Biochemist: Which surface of the target does the nanobody cover?

Structural biologist: A loop and neighbouring helical turns on a marine metagenome protein containing a prolyl 4-hydroxylase alpha subunit Fe(2+) 2OG dioxygenase domain. All structures and outcomes here are computed, not measured.

Biochemist: I number each chain sequentially, without an antibody scheme.

The target is: MINDNFLDIESFHKIQTKLLSEDIHWFYHNYTDNIYQDNNQFYFGHHFYELNRWTSPFAEILEPLLLKIKPVCIHSIRANLMARTNEIAESDFHSDLKEFIPDEDRLSQWTTAIFYINTNNGYTKLSDGTIVESKSNRLLTMSSNIEHLGTTCTDQKRRVVINLNYYL

The starting binder is: EVQLVESGGGQVETGGSLRLSCQASGSTSSISFMAWFRQRPGKEREFVATIFLDIGDTTYGSSVKGRFTISRDNAKSTVYLQMNSLKPEDTAVYYCYAFQGLRYSWGQGTQVTVSS

In silico complex, binder last:
Amino acid sequence: MINDNFLDIESFHKIQTKLLSEDIHWFYHNYTDNIYQDNNQFYFGHHFYELNRWTSPFAEILEPLLLKIKPVCIHSIRANLMARTNEIAESDFHSDLKEFIPDEDRLSQWTTAIFYINTNNGYTKLSDGTIVESKSNRLLTMSSNIEHLGTTCTDQKRRVVINLNYYL
Amino acid sequence: EVQLVESGGGQVETGGSLRLSCQASGSTSSISFMAWFRQRPGKEREFVATIFLDIGDTTYGSSVKGRFTISRDNAKSTVYLQMNSLKPEDTAVYYCYAFQGLRYSWGQGTQVTVSS
């Protein structure tokens, strides 16, 4: 499900400005844990919530987003930053909660959401081939059993999203 | 609700030190982290330091790392900011902050003035 202009412009700009600023810390991650090391992709992450803990001094910026979503339980919230590449690079298909909730019926009751921070030519691809373009202030929601991948972009310095996993 | 009371602000020479304190009262058992922010003249409020009360991890703003240290009283909901090697650029109102999920509290602030 796609919701454009999800937050009012003032609330959205507060989130966007913080995530695109020099004030926030980003941690380097490799995409691959493949023993053959044939993937050249990486990304940067900033965790707001994981392992039943708030983990960012900037968690306050999430307030308007979470007040509108109204989750009953939060599994994880992480911002992802993918640096520009010369050609769009796709990651591998995955579902965020699979290794934590292996029962497909229970997994399908959870929500995975992607909140897009900046407009760019990168996208999210769903396992059925659906393409969701990166557009500022867009919320994509899906059942957590749906596999998806993200991409880099070529037309901006970086692609930034907030990835959320929660229960309604 | 949590109430925050800062103390320890004042005037100090360049290169000097100050120690700020923040005491939290009220429903303090639910505090996830406490932090210091500051507001320099004509600037927006900026992050200084945080301490996560469950495991004791700390993080710092880039402009203060290596000079400032956040710490806590083991038995109390009190945090400290030890400010060393102070510069005129550190002149600001310093605010204590406490986060309890989507509830948060700010102190009224304490003035720190670093003279040349």

What happens with the binder substitution threonine 59 to glutamate?

Structural biologist: Predicted binding is improved, making this the baseline. In CDR2, Thr59 only grazes the target's Pro57, and Glu59 grazes both Pro57 and Thr55. Such faint contacts don't explain the gain.

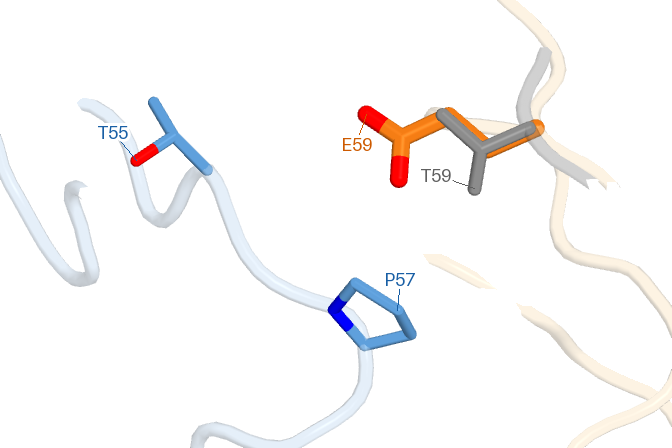
Threonine 59 to glutamate near the target's Thr55 and Pro57, with the old side chain gray, the new orange and target residues blue. These views use one predicted model apiece and draw its polar contacts as dashes; the discussion ignores those that don't recur across predictions.

Biochemist: And threonine 50 to asparagine with tyrosine 97 to phenylalanine?

Structural biologist: That variant comes out far behind in the prediction, with no reliable placement. In the baseline, Thr50 rests against the target's Pro57, and Tyr97 in CDR3 hydrogen-bonds to the target's Glu60. Phenylalanine lacks the necessary hydroxyl, though either substitution could be responsible.

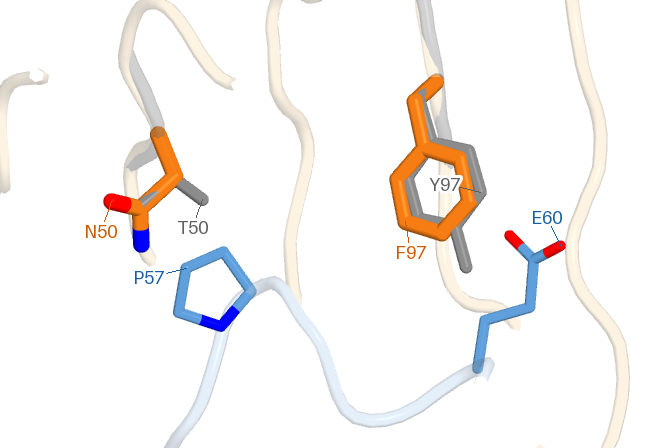
Threonine 50 to asparagine and tyrosine 97 to phenylalanine, overlaid on the baseline pose by the target's Pro57 and Glu60.

Biochemist: What about phenylalanine 33 to histidine plus glycine 101 to asparagine?

Structural biologist: Predicted binding is reduced. Phe33 in CDR1 lies against the target's Ser56 and Pro57, whereas His33 hydrogen-bonds to the Ser56 backbone. Binder position 101 just brushes the target's Trp54 either way. The new bond may not repay the lost packing, but neither substitution is isolated.

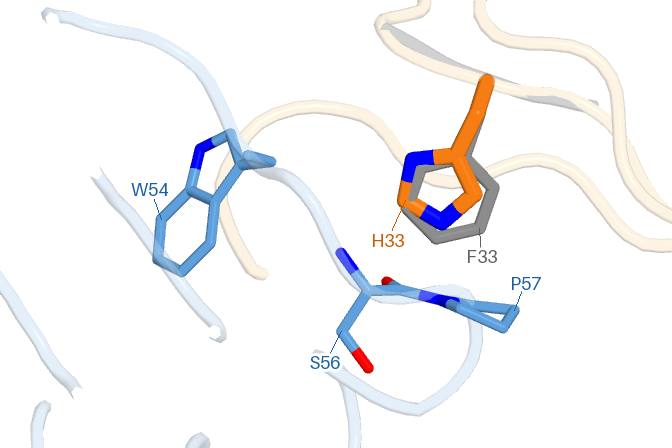
Phenylalanine 33 to histidine beside the target's Trp54, Ser56 and Pro57.

Biochemist: Phenylalanine 52 to isoleucine, on its own?

Structural biologist: It is predicted to diminish binding sharply, and no dependable pose emerges. The binder's Phe52 covers the target's Thr55 and Ser56. Isoleucine is hydrophobic too, but probably cannot replace a broad, flat ring against this loop.

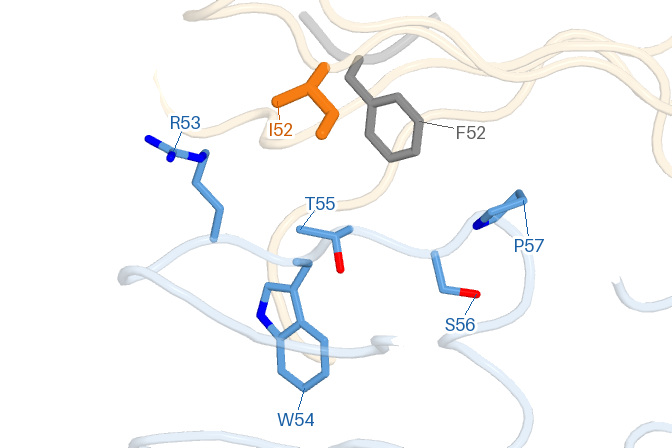
Phenylalanine 52 to isoleucine beside the target's Arg53 to Pro57 stretch.

Biochemist: How does isoleucine 31 to proline with isoleucine 55 to leucine fare?

Structural biologist: It comes out ahead in the prediction and becomes the baseline. Neither residue at binder position 31 makes lasting contact. Leu55 leans on the target's Arg53 as Ile55 does, and the binder's Asp57 gains a salt bridge to that arginine. That bridge may help, but I can't credit either substitution alone.

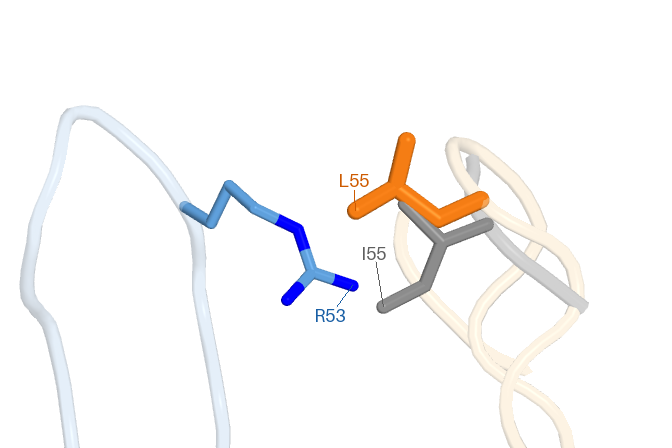
Isoleucine 55 to leucine next to the target's Arg53.

Biochemist: Then phenylalanine 33 to serine and leucine 55 to alanine?

Structural biologist: Predicted binding is greatly reduced, and the docking is uncertain. Both side chains shrink, presumably giving up packing: Phe33 against the target's Ser56 and Pro57, Leu55 against its Arg53.

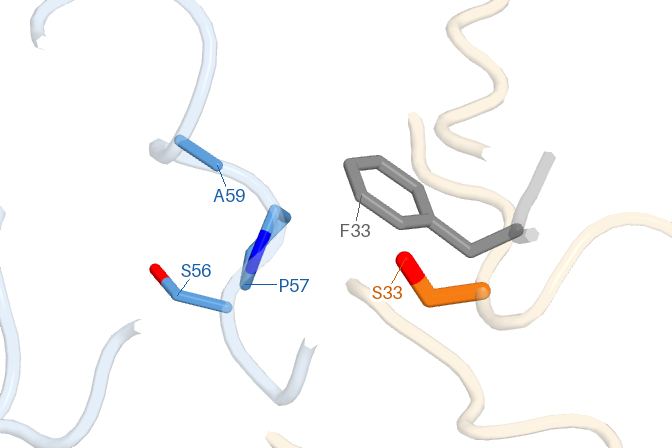
Phenylalanine 33 to serine near the target's Ser56, Pro57 and Ala59.

Biochemist: What does aspartate 54 to methionine do?

Structural biologist: It falls far behind in the prediction. The binder's Asp54 both packs and forms a salt bridge with the target's Arg53. Methionine keeps only the packing, suggesting that the negative charge matters.

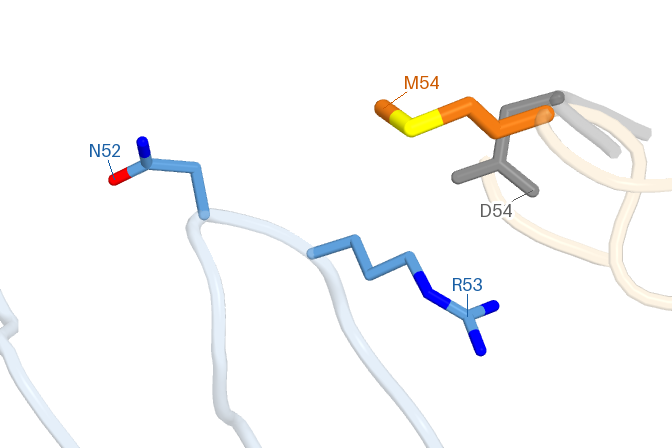
Aspartate 54 to methionine by the target's Asn52 and Arg53.

Biochemist: And leucine 55 to glutamine alongside leucine 102 to serine?

Structural biologist: Together they are predicted to diminish binding severely, leaving no trustworthy pose. Leu55 normally meets the target's Arg53, and Leu102 in CDR3 meets its Leu66. Small, polar serine probably suits that greasy helical patch poorly, although glutamine may contribute.

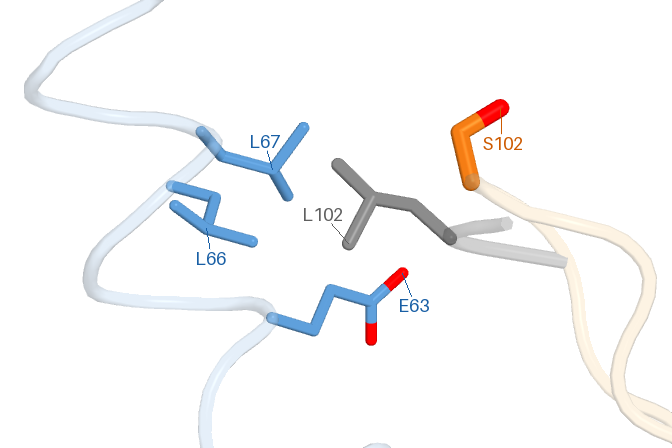
Leucine 102 to serine facing the target's Glu63, Leu66 and Leu67.

Biochemist: How about aspartate 54 to isoleucine?

Structural biologist: Predicted binding is reduced, though less than with methionine. Ile54 loses the salt bridge and hardly reaches the target's Arg53, while the binder's Leu102 picks up the target's Trp54. Again, the missing charge is the likely cost.

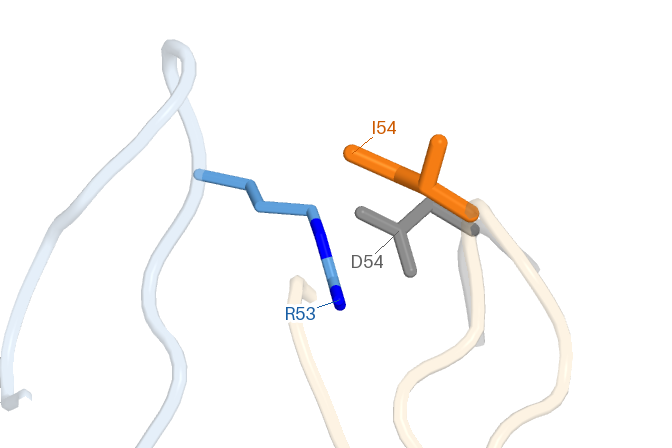
Aspartate 54 to isoleucine beside the target's Arg53.

Biochemist: Take aspartate 54 to tyrosine, tyrosine 97 to isoleucine, phenylalanine 99 to methionine and leucine 102 to isoleucine.

Structural biologist: This variant lands far behind in the prediction, without a credible arrangement. It removes groups that bond to the target's Arg53 and Glu60, replaces the Phe99 ring lying on the target's Trp54 and Ala59, and reshapes the side chain facing its Leu66. Their effects can't be separated.

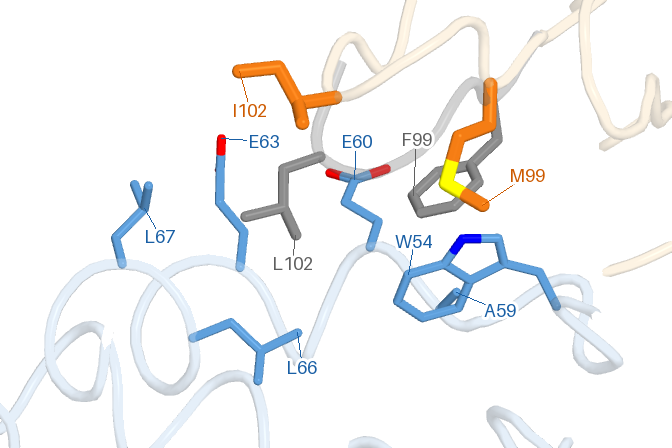
Phenylalanine 99 to methionine and leucine 102 to isoleucine, overlaid on the baseline pose near the target's Trp54, Ala59 and Leu66.

Biochemist: What of serine 32 to aspartate, phenylalanine 52 to tyrosine, leucine 55 to lysine and glycine 101 to asparagine?

Structural biologist: The set is predicted to boost binding, and it becomes the baseline. Tyr52 keeps a ring against the target's Thr55 and adds hydrogen bonds to the backbone of Thr55 and Ser56. Lys55 still packs against the target's Arg53 despite their like charges. Asp32 rests on the target's Trp54 and Asn101 skims it, like their predecessors. The binder's Leu102 gains contact with that tryptophan, while its Tyr104 stops packing against the target's Glu63. The hydrogen bonds plausibly help, but the credit belongs to the set.

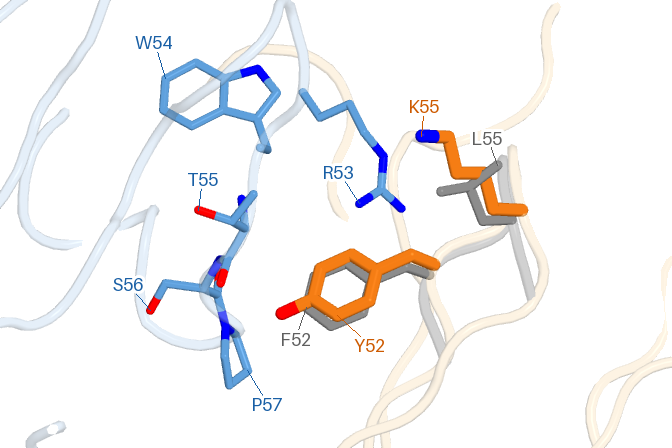
Phenylalanine 52 to tyrosine and leucine 55 to lysine along the target's Arg53 to Pro57 stretch.

Biochemist: And aspartate 32 to asparagine, tyrosine 52 to phenylalanine, leucine 53 to phenylalanine and lysine 55 to glutamate?

Structural biologist: Predicted binding is essentially unchanged, so the baseline stays. Phe52 trades the backbone bonds for broader packing, while Glu55 replaces repulsion with a salt bridge to the target's Arg53. These effects may cancel. Asn32 retains contact with the target's Trp54, and binder position 53 still has no steady partner.

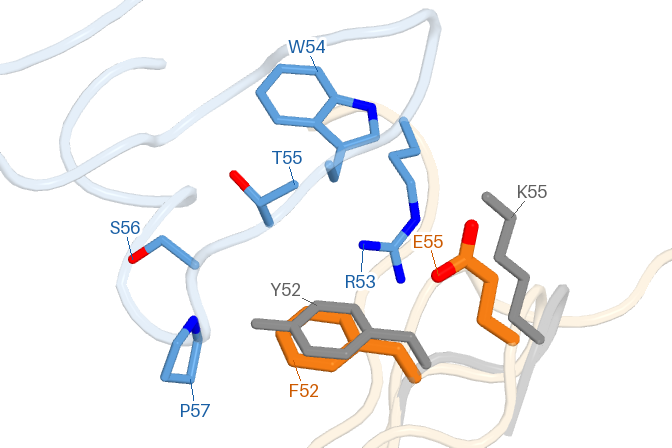
Tyrosine 52 to phenylalanine and lysine 55 to glutamate along the target's Arg53 to Pro57 stretch.

Biochemist: What about tyrosine 97 to phenylalanine with leucine 102 to valine?

Structural biologist: Predicted binding is strongly reduced. Phe97 still touches the target's Glu60 but loses the hydrogen bond, whereas Val102 keeps leucine's target partners, Trp54, Glu63 and Leu66. Extra packing by the binder's Phe33 and Tyr104 apparently doesn't compensate. I suspect the missing hydroxyl, though valine's shorter reach could also matter.

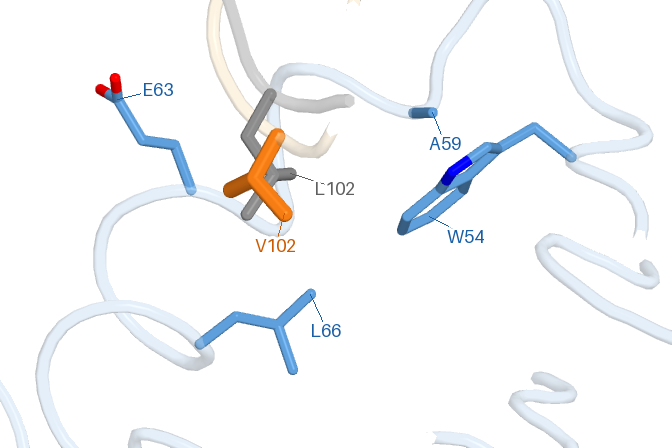
Leucine 102 to valine among the target's Trp54, Ala59, Glu63 and Leu66.

Biochemist: Phenylalanine 33 to arginine, together with aspartate 54 to asparagine?

Structural biologist: The pair comes out far behind in the prediction, with no convincing pose. Arginine puts a charge where a ring covers the target's Ser56 and Pro57. Asparagine keeps aspartate's shape but cannot form the salt bridge to the target's Arg53. Either could hurt.

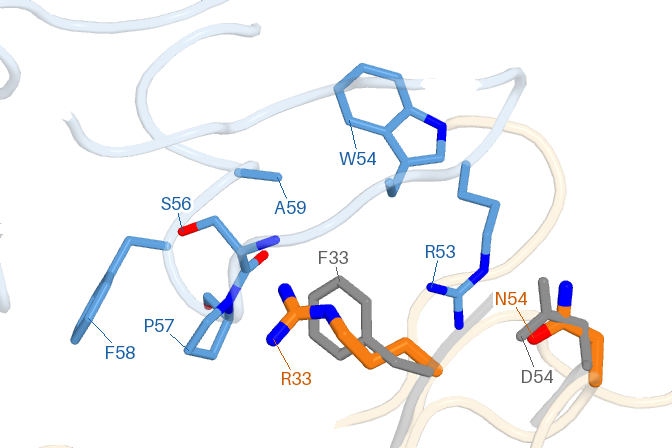
Phenylalanine 33 to arginine and aspartate 54 to asparagine, overlaid on the baseline pose near the target's Arg53, Ser56 and Pro57.

Biochemist: And tyrosine 52 to glutamine with glutamate 59 to aspartate?

Structural biologist: They are predicted to diminish binding greatly. Gln52 hydrogen-bonds to the target's Trp54 backbone instead of Thr55 and Ser56, and loses the ring's packing. Asp59 swaps glancing contacts for a hydrogen bond to the target's His25. Given the result with isoleucine 52, the lost ring is the likelier cause.

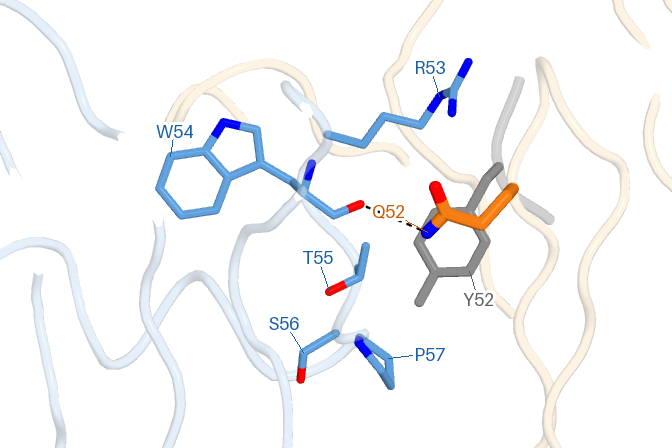
Tyrosine 52 to glutamine beside the target's Arg53 to Pro57 stretch.

Biochemist: Which design is best overall?

Structural biologist: The baseline carrying Pro31, Asp32, Tyr52, Lys55, Glu59 and Asn101. It comes out far ahead of the start in the prediction, with a confidently modelled interface.

Its sequence is: EVQLVESGGGQVETGGSLRLSCQASGSTSSPDFMAWFRQRPGKEREFVATIYLDKGDTEYGSSVKGRFTISRDNAKSTVYLQMNSLKPEDTAVYYCYAFQNLRYSWGQGTQVTVSS

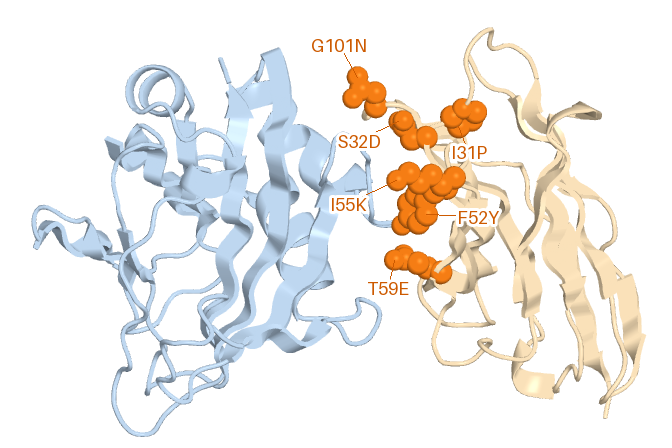
The final complex, target pale blue and binder pale orange, with side chains that differ from the start as orange spheres.

Biochemist: So what does this target want from a binder?

Structural biologist: The predictions favor aspartate at binder position 54 to pair with the target's Arg53, supported by Asp57, and an aromatic ring at 52 against the target's Thr55 and Ser56. Position 55 accepts isoleucine, leucine, lysine or glutamate, depending on the accompanying substitutions.

On less direct evidence, they favor Phe33 over the target's Pro57, Tyr97 bonded to its Glu60, and Leu102 against its Trp54 and Leu66. The binder's Phe47, Thr50 and Phe99 also pack at the interface, but none is varied alone. The predictions argue against neutralizing binder position 54, dropping the hydroxyl at 97, or replacing the rings at 33 and 52 with small or polar side chains.